# A nanobody against a Microvirga TIGR02301 family protein

A tryptophan sits in a helix of the target, with phenylalanines and a proline for neighbours at the binding site. Elsewhere, the same site offers arginines, aspartates and a short strand. The target is a TIGR02301 family protein from Microvirga, possibly just one domain of it, and the binder is a 114-residue nanobody.

Target sequence: MRSTRHGPCLMAPHRWAILIGGSKTAGFSTAVILAYLLSCPVGAQIRDPQQAALDDFVAARMLGTKCPSWQIDLAEARTRFAQLNLQPTDWQDGGRHASFFDERLSYYGSLLSRMSETRACAAAEEAFGPVGRVRRGWMKRQ

Starting binder: QVQLQESGGGLVQAGGSLRLSCAASGSIANADFLGWYRQAPGKQREFVAISVMGVLKYAGSVKGRFTISRDNAKNTVYLQMNSLEPEDTAVYYCNVYIGRNAYWGQGTQVTVSA

Structure prediction before any mutation:
Amino acid sequence: MRSTRHGPCLMAPHRWAILIGGSKTAGFSTAVILAYLLSCPVGAQIRDPQQAALDDFVAARMLGTKCPSWQIDLAEARTRFAQLNLQPTDWQDGGRHASFFDERLSYYGSLLSRMSETRACAAAEEAFGPVGRVRRGWMKRQ
Amino acid sequence: QVQLQESGGGLVQAGGSLRLSCAASGSIANADFLGWYRQAPGKQREFVAISVMGVLKYAGSVKGRFTISRDNAKNTVYLQMNSLEPEDTAVYYCNVYIGRNAYWGQGTQVTVSA
């Protein structure tokens, strides 16, 4: 059963952060599944697909500032934004997603400050690379 | 391959101004991402002023004091820094996306003395 919870989502780790920090051992599959279900993955639980895509976009962009060998590929993001009728005016000051966009920039900046370059590059590949599990092809090796 | 060359850093007293330049060896007319980042000693690299598909965003600590701009004819990105404070002391890096590739400069030192 899928359940939407309003209160704890603000504190939940992002789904790609689970990919970075997750450790799979034979005895801990339940803990990883529980942490994933208790997180508020933006793309899976958000009713606003524009915000889900923006969140993933900000994450990919910010990963590129930490990991120089992986960079966002705008073609894939532009295609998704066009499908969602999501325009740059939506996140400019005064736009309907401006506060969301700015908060996500701040959130990922803080999160990545505690991450090694090695972990950021692994996250970029695993979440956004050619076979990425969050947004396939949104980042590419440079 | 595109090269980015940063200039305009240096030593300045608090309250002063500097203008950083980032000259690209290729066209930036269609660049959808460009911006300035900085890294102070012992701190993470943080964004300062960025363009995200044409939308300008500034870090809260510099909003109202710094202005990012570009001159496409010169393939150059600028950061005008006014009302500088000692907390602005850092190495400043330029980032530009051209085509499907991102490029970074090597950084320029800005030092703001009290």

Numbering runs sequentially along each chain and follows no antibody scheme. All structures and binding outcomes here are computational estimates, and none has been measured. Each mutant makes one change to the best design so far, called the incumbent, and is compared with it.

## V55W in CDR2

The binder's Val55 rests against the target's Pro88, Trp91 and Gln92. V55W replaces this small branched side chain with the largest aromatic one.

The mutant is predicted to perform far worse than the incumbent. It has no reliable modelled pose, so there are no new contacts to read. A likely explanation is that an indole ring cannot fit where valine sits. Val55 stays.

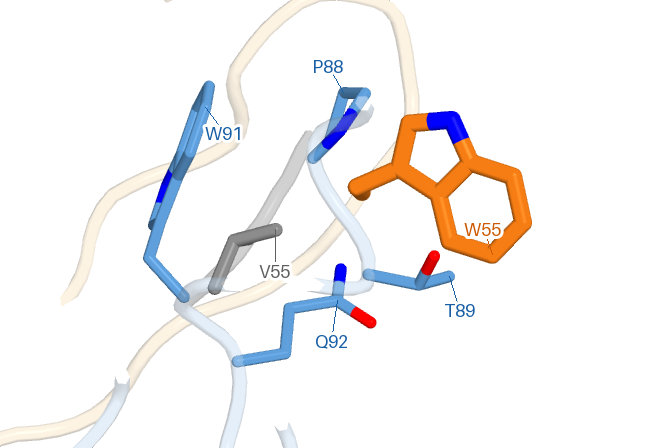
V55W near the target's Pro88, Trp91 and Gln92, with the old side chain in gray, the new one in orange and target residues in blue. Here and below, any dashes link polar atoms that lie close in one sampled model; a bond that most other predictions lack is treated as absent in the text.

## Y97F in CDR3

The binder's Tyr97 lies against the target's Ile72 and hydrogen-bonds to Gln71. Y97F keeps the ring and removes its hydroxyl.

When you put Y97F into the binder, predicted affinity rises. Phe97 contacts the target's Arg61, Ile72 and Leu74, while the binder's Phe33 loses touch with Arg61. The hydrogen bond is gone, but a hydroxyl must shed water to enter an interface, and among these largely nonpolar neighbours it may not repay that cost. Y97F is carried forward.

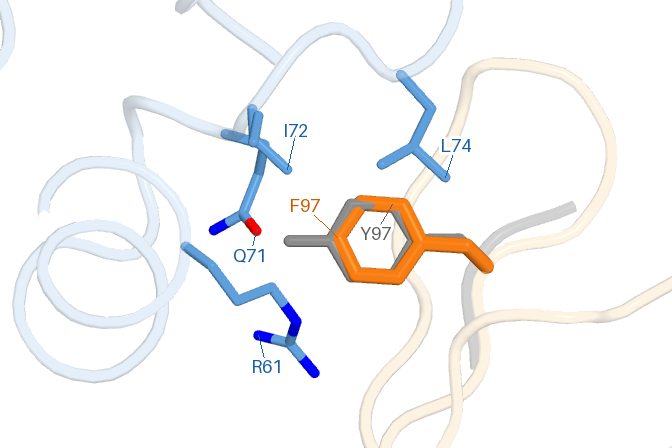
Y97F with the target's Arg61, Gln71, Ile72 and Leu74.

## N101H in CDR3

The binder's Asn101 touches Gln142, the last residue of the target chain. N101H swaps its amide for a bulkier imidazole ring.

The computed call on N101H is far worse. His101 still touches Gln142, and the differences appear elsewhere. The binder's Tyr37 loses its hydrogen bond to the target's Arg61, Val52 leaves Trp91 and Met53 leaves Pro88, although Phe33 gains Arg61 and Met53 gains Phe57. The binder may be seated differently, but the local contacts do not explain so large a drop. Asn101 stays.

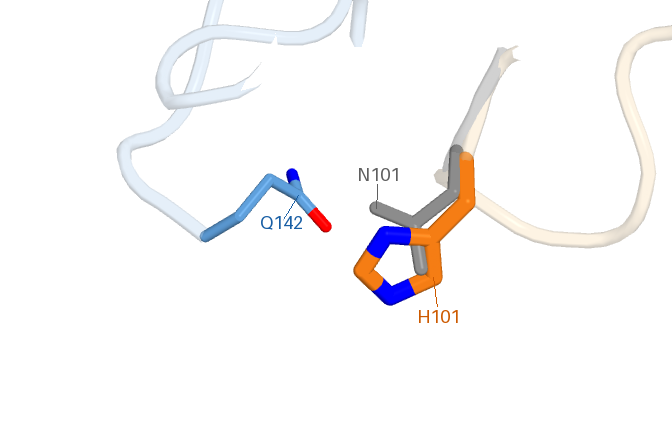
N101H beside the target's Gln142, with the old binder laid onto the new pose.

## R100N in CDR3

The binder's Arg100 forms a salt bridge with the target's Asp73 and also lies close to the like charge of Lys140. R100N makes the side chain short and neutral.

In the presence of R100N, modelled binding appears enhanced. Asn100 hydrogen-bonds to Asp73 and to the backbone of Leu74, and its own backbone bonds to Lys140. An exposed salt bridge is often worth little, and arginine's bulky charged tip may be awkward in this spot, though that is only an inference. R100N joins the incumbent.

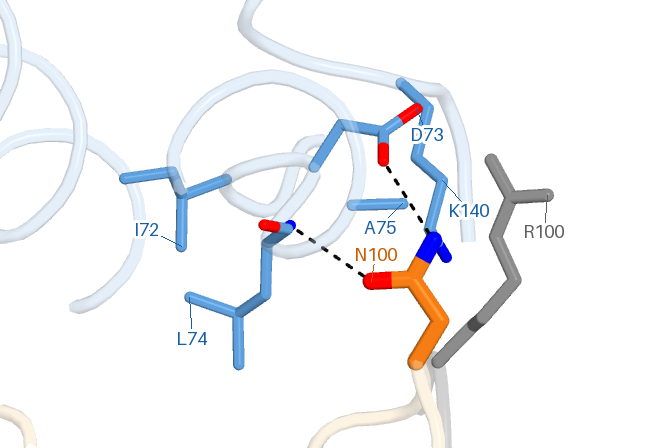
R100N among the target's Ile72, Asp73, Leu74, Ala75 and Lys140.

## M53L in CDR2

The binder's Met53 nestles against the target's Phe81, Pro88 and Trp91. M53L keeps the side chain hydrophobic but makes it shorter and branched.

If M53L were made, binding would be expected to weaken. Leu53 keeps Phe81 and Trp91 but no longer reaches Pro88, and the binder's Phe33 comes away from the target's Arg78. Methionine's flexible chain probably follows this uneven surface better than leucine can. Met53 is retained.

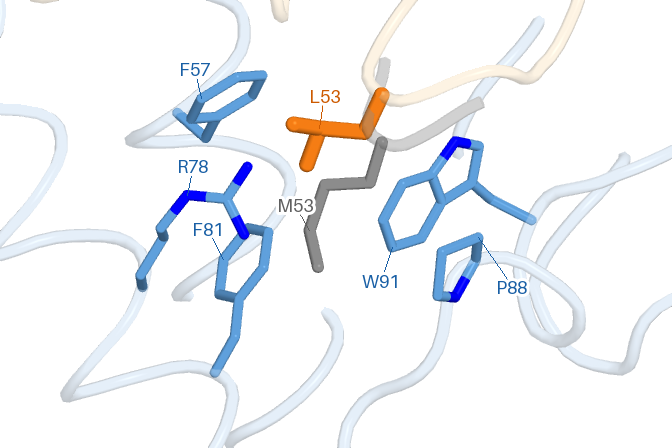
M53L with the target's Phe57, Arg78, Phe81, Pro88 and Trp91.

## I50L in CDR2

The binder's Ile50 leans on the target's Leu105. I50L moves the side-chain branch one carbon further from the backbone.

Against the target, this mutant is predicted to do worse than the incumbent. Leu50 still meets Leu105, but the binder's Phe33 loses the target's Arg78, Tyr37 loses its hydrogen bond to Arg61, and Phe47 loses Met62. Isoleucine's shape may help position the neighbouring binder side chains, so that even an isomer disturbs them. Ile50 remains.

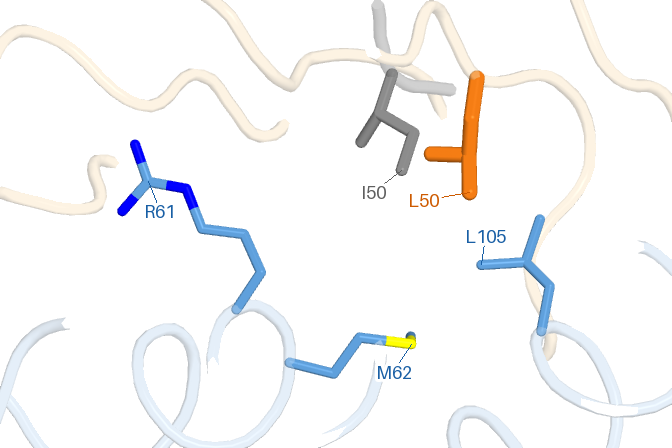
I50L near the target's Arg61, Met62 and Leu105.

## G99M in CDR3

The binder's Gly99 has no consistent contact with the target. G99M adds a long hydrophobic side chain where there was none.

With G99M in the binder, predicted affinity holds. Met99 finds no lasting partner either, and a side chain that buries nothing presumably has little to contribute. The incumbent keeps Gly99.

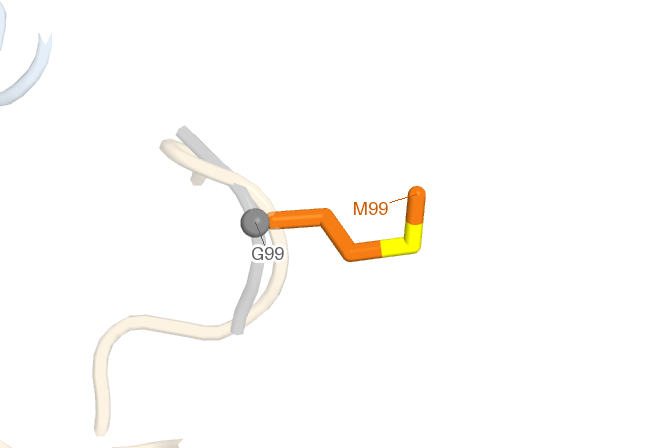
G99M, with no target residue close enough to be drawn.

## F97Y in CDR3

The binder's Phe97 sits against the target's Arg61, Ile72 and Leu74. F97Y restores the original hydroxyl, this time with Asn100 in place.

The prediction for F97Y comes out worse. Tyr97 keeps those contacts and regains the hydrogen bond to Gln71, and the binder's Met53 picks up the target's Arg78. More contacts evidently need not mean a better design. Phenylalanine now leads tyrosine in two backgrounds, which suggests a cost in the hydroxyl itself, since the rings here touch the same residues. Phe97 stays.

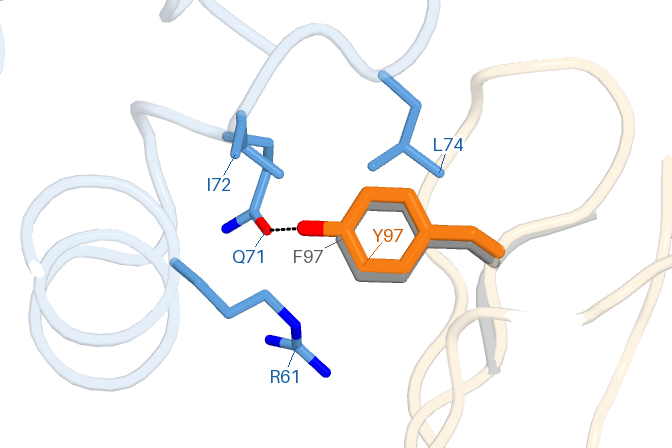
F97Y with the target's Arg61, Gln71, Ile72 and Leu74.

## A102D in CDR3

The binder's Ala102 touches the target's Gln71, and its backbone hydrogen-bonds to Gln142. A102D introduces a short acidic side chain.

With A102D present, computed binding appears stronger. The new aspartate keeps Gln71 and forms a salt bridge with the target's Arg61, while the bond to Gln142 disappears. The binder's Arg45 gains a hydrogen bond to the backbone of the target's Thr65, Asp32 gains Leu74, and Phe33 trades Arg78 for Arg61. Its Tyr37 loses the bond to Arg61, and Phe47 leaves Met62. Giving Arg61 a partner of opposite charge is the likeliest source of the gain. A102D is carried forward.

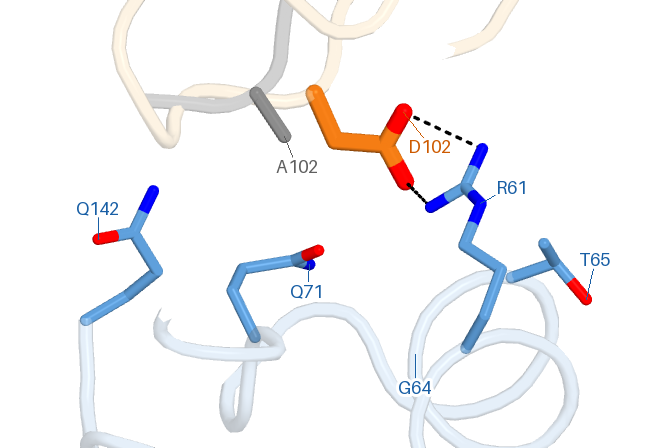
A102D with the target's Arg61, Gly64, Thr65, Gln71 and Gln142.

## K57I in CDR2

The binder's Lys57 runs along the target's Trp91, Phe101, Asp102 and Leu105. Its amino group forms salt bridges with the target's Asp93 and Asp102 and hydrogen-bonds to the backbone of Trp91. K57I substitutes a shorter, uncharged side chain.

Were K57I made, binding is predicted to be severely compromised. The mutant yields no trustworthy pose. Lysine seems to do two jobs here, with its carbon chain covering hydrophobic surface and its tip meeting the acids, and isoleucine offers neither the reach nor the charge. Lys57 is kept.

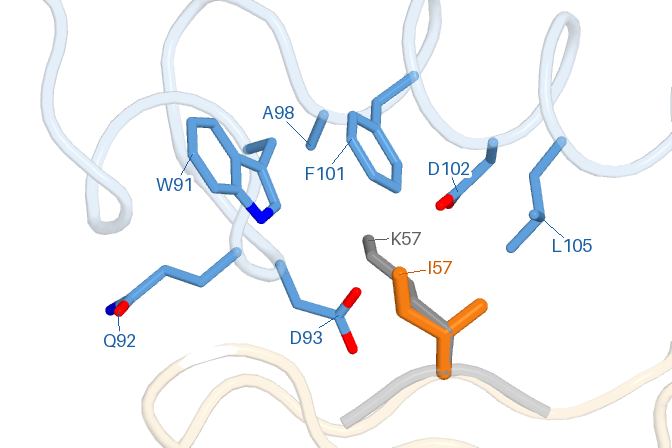
K57I near the target's Trp91, Asp93, Phe101, Asp102 and Leu105, with the mutant laid onto the earlier design's pose.

## F97W in CDR3

The binder's Phe97 now contacts the target's Arg61, Gln71, Ile72 and Leu74. F97W enlarges the ring and adds a hydrogen-bond donor.

The F97W mutant performs on par with the incumbent in the predictions. Trp97 covers Arg61, Ile72 and Leu74 and hydrogen-bonds to Gln71. The binder's Phe33 gains the target's Ile72, while Val52 loses its packing against Trp91. The site appears to have room for a larger ring, and a bond to Gln71 again brings no net advantage. Phe97 remains.

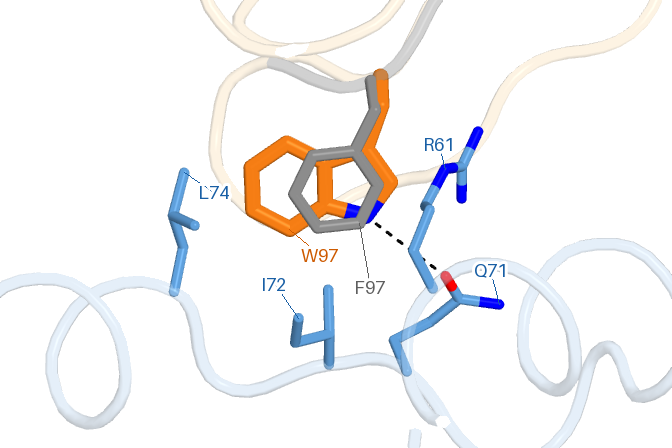
F97W with the target's Arg61, Gln71, Ile72 and Leu74.

## D102K in CDR3

The binder's Asp102 pairs with the target's Arg61 and touches Gln71. D102K reverses the charge and lengthens the side chain.

When D102K goes into the binder, predicted affinity falls sharply. Lys102 reaches instead to the backbone of the target's Gly64, Cys67 and Trp70, hydrogen-bonding there and touching Pro68 and Gln142. The binder's Arg45 and Val52 lose their bonds to the target's Thr65 and Trp91, respectively, and Phe47 leaves Leu105. The new bonds apparently cannot make up for replacing Arg61's partner with a like charge. The binder keeps its aspartate.

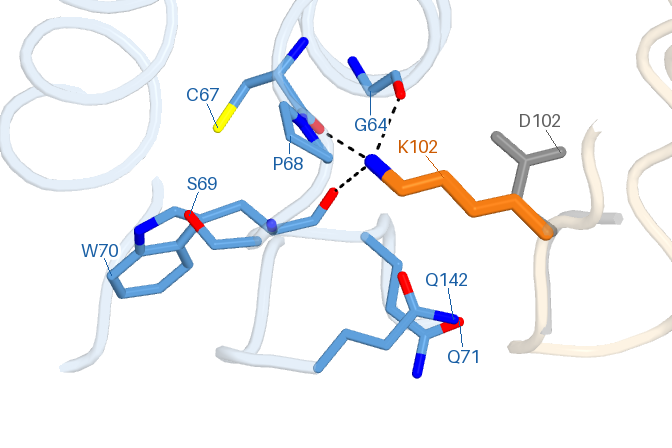
D102K with the target's Gly64, Cys67, Pro68, Trp70, Gln71 and Gln142.

## D32S in CDR1

The binder's Asp32 touches the target's Leu74 and forms a salt bridge with Arg78. D32S leaves a small, neutral hydroxyl in its place.

For D32S, the computed call is no real difference. Ser32 hydrogen-bonds to Arg78 but no longer touches Leu74, and the binder's Met53 slips off the target's Pro88. A neutral partner seems to serve Arg78 about as well as a charged one. Asp32 stays.

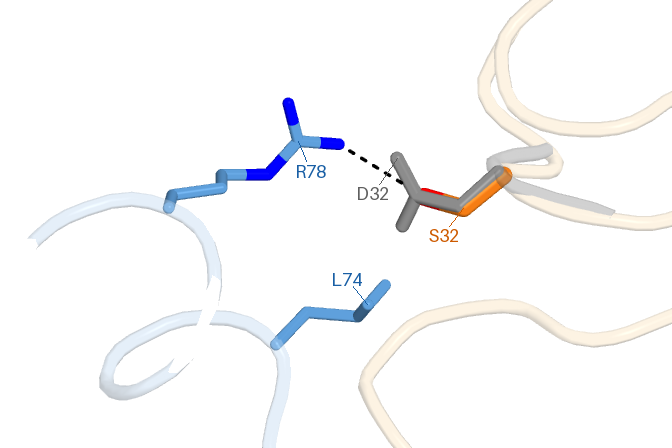
D32S beside the target's Leu74 and Arg78.

## V55L in CDR2

The binder's Val55 still sits against the target's Pro88, Trp91 and Gln92. V55L enlarges it by a single carbon.

In the presence of V55L, modelled binding appears greatly diminished. Leu55 lies against the target's Phe101 and Asp102, away from valine's partners. The binder's Ile50 and Phe47 lose the target's Leu105, Phe47 moves to Met62 and Gly109, Lys57 gains a hydrogen bond to Ser106, and Arg45 loses its bond to Thr65. This looks like a displaced binder. Together with V55W, it suggests that the niche has little room beyond valine, which is retained.

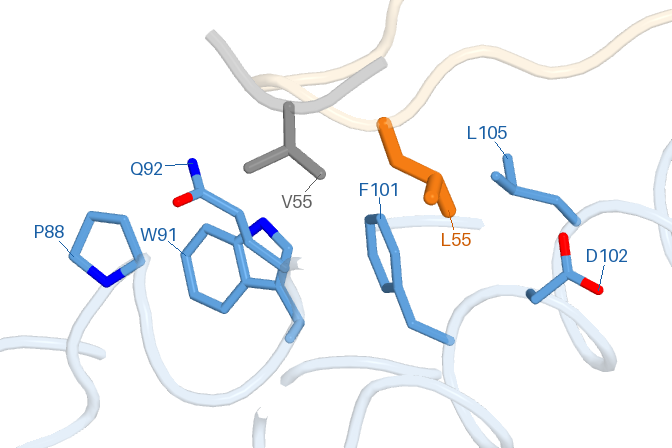
V55L with the target's Pro88, Trp91, Gln92, Phe101, Asp102 and Leu105.

## N100K in CDR3

The binder's Asn100 hydrogen-bonds to the target's Asp73 and the backbone of Leu74. N100K brings back a long, positively charged side chain.

If N100K were made, binding would be expected to stay much the same. Lys100 only grazes the target's Gln71 and Gln142, while the binder's Phe33 gains Ile72 and Met53 loses Pro88. Asparagine's hydrogen bonds therefore look dispensable, and positive charge alone is unlikely to explain arginine's poorer showing. The contacts leave that difference unresolved. Asn100 stays.

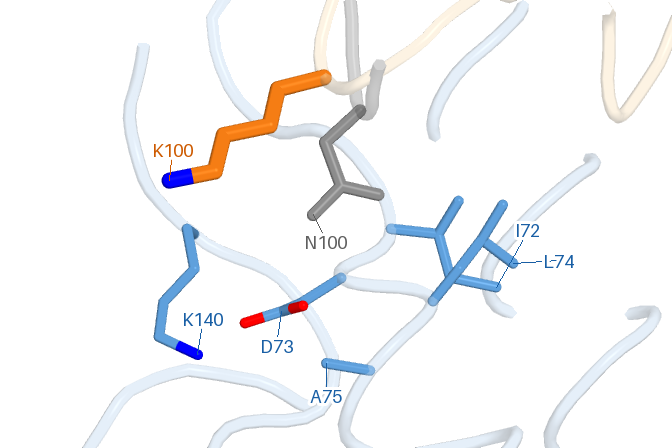
N100K near the target's Ile72, Asp73, Leu74, Ala75 and Lys140.

## The best design and what the target favors

The best design carries Y97F, R100N and A102D, all in CDR3. It is predicted to bind far better than the starting nanobody, and its interface is modelled with confidence.

Best design: QVQLQESGGGLVQAGGSLRLSCAASGSIANADFLGWYRQAPGKQREFVAISVMGVLKYAGSVKGRFTISRDNAKNTVYLQMNSLEPEDTAVYYCNVFIGNNDYWGQGTQVTVSA

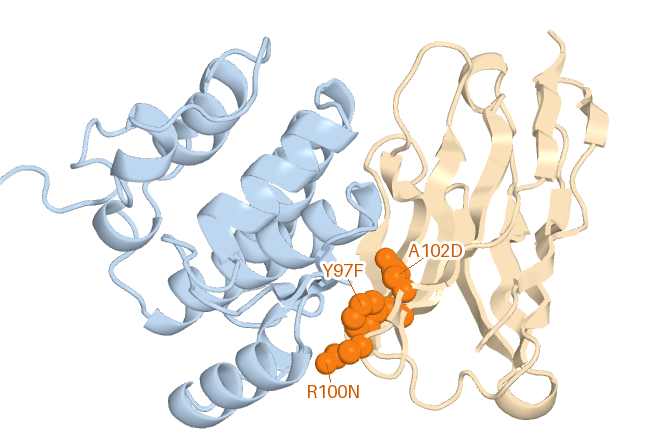
The whole final complex, with the target in pale blue, the binder in pale orange and the side chains that differ from the start as orange spheres.

Around the target's Trp91, the predictions favor the CDR2 side chains the binder starts with. These are a small valine at 55, a flexible methionine at 53, and a lysine at 57 that reaches the target's Asp93 and Asp102. Isoleucine is preferred to leucine at 50, beside the target's Leu105. Added bulk at 55 and the swap of Lys57 for a short hydrophobic residue are the changes most worth avoiding here.

Around the target's Arg61, the predictions favor an aspartate at binder position 102 and strongly disfavor lysine. At 97, against the target's Ile72 and Leu74, phenylalanine or tryptophan does better than tyrosine. Asparagine is preferred to arginine at 100, where lysine is also tolerated, and strongly preferred to histidine at 101. Positions 32 and 99 accept the changes tried without benefit. Overall, the predictions favor a close fit around the target's Trp91 and an acidic partner for its Arg61 over simply adding hydrogen bonds.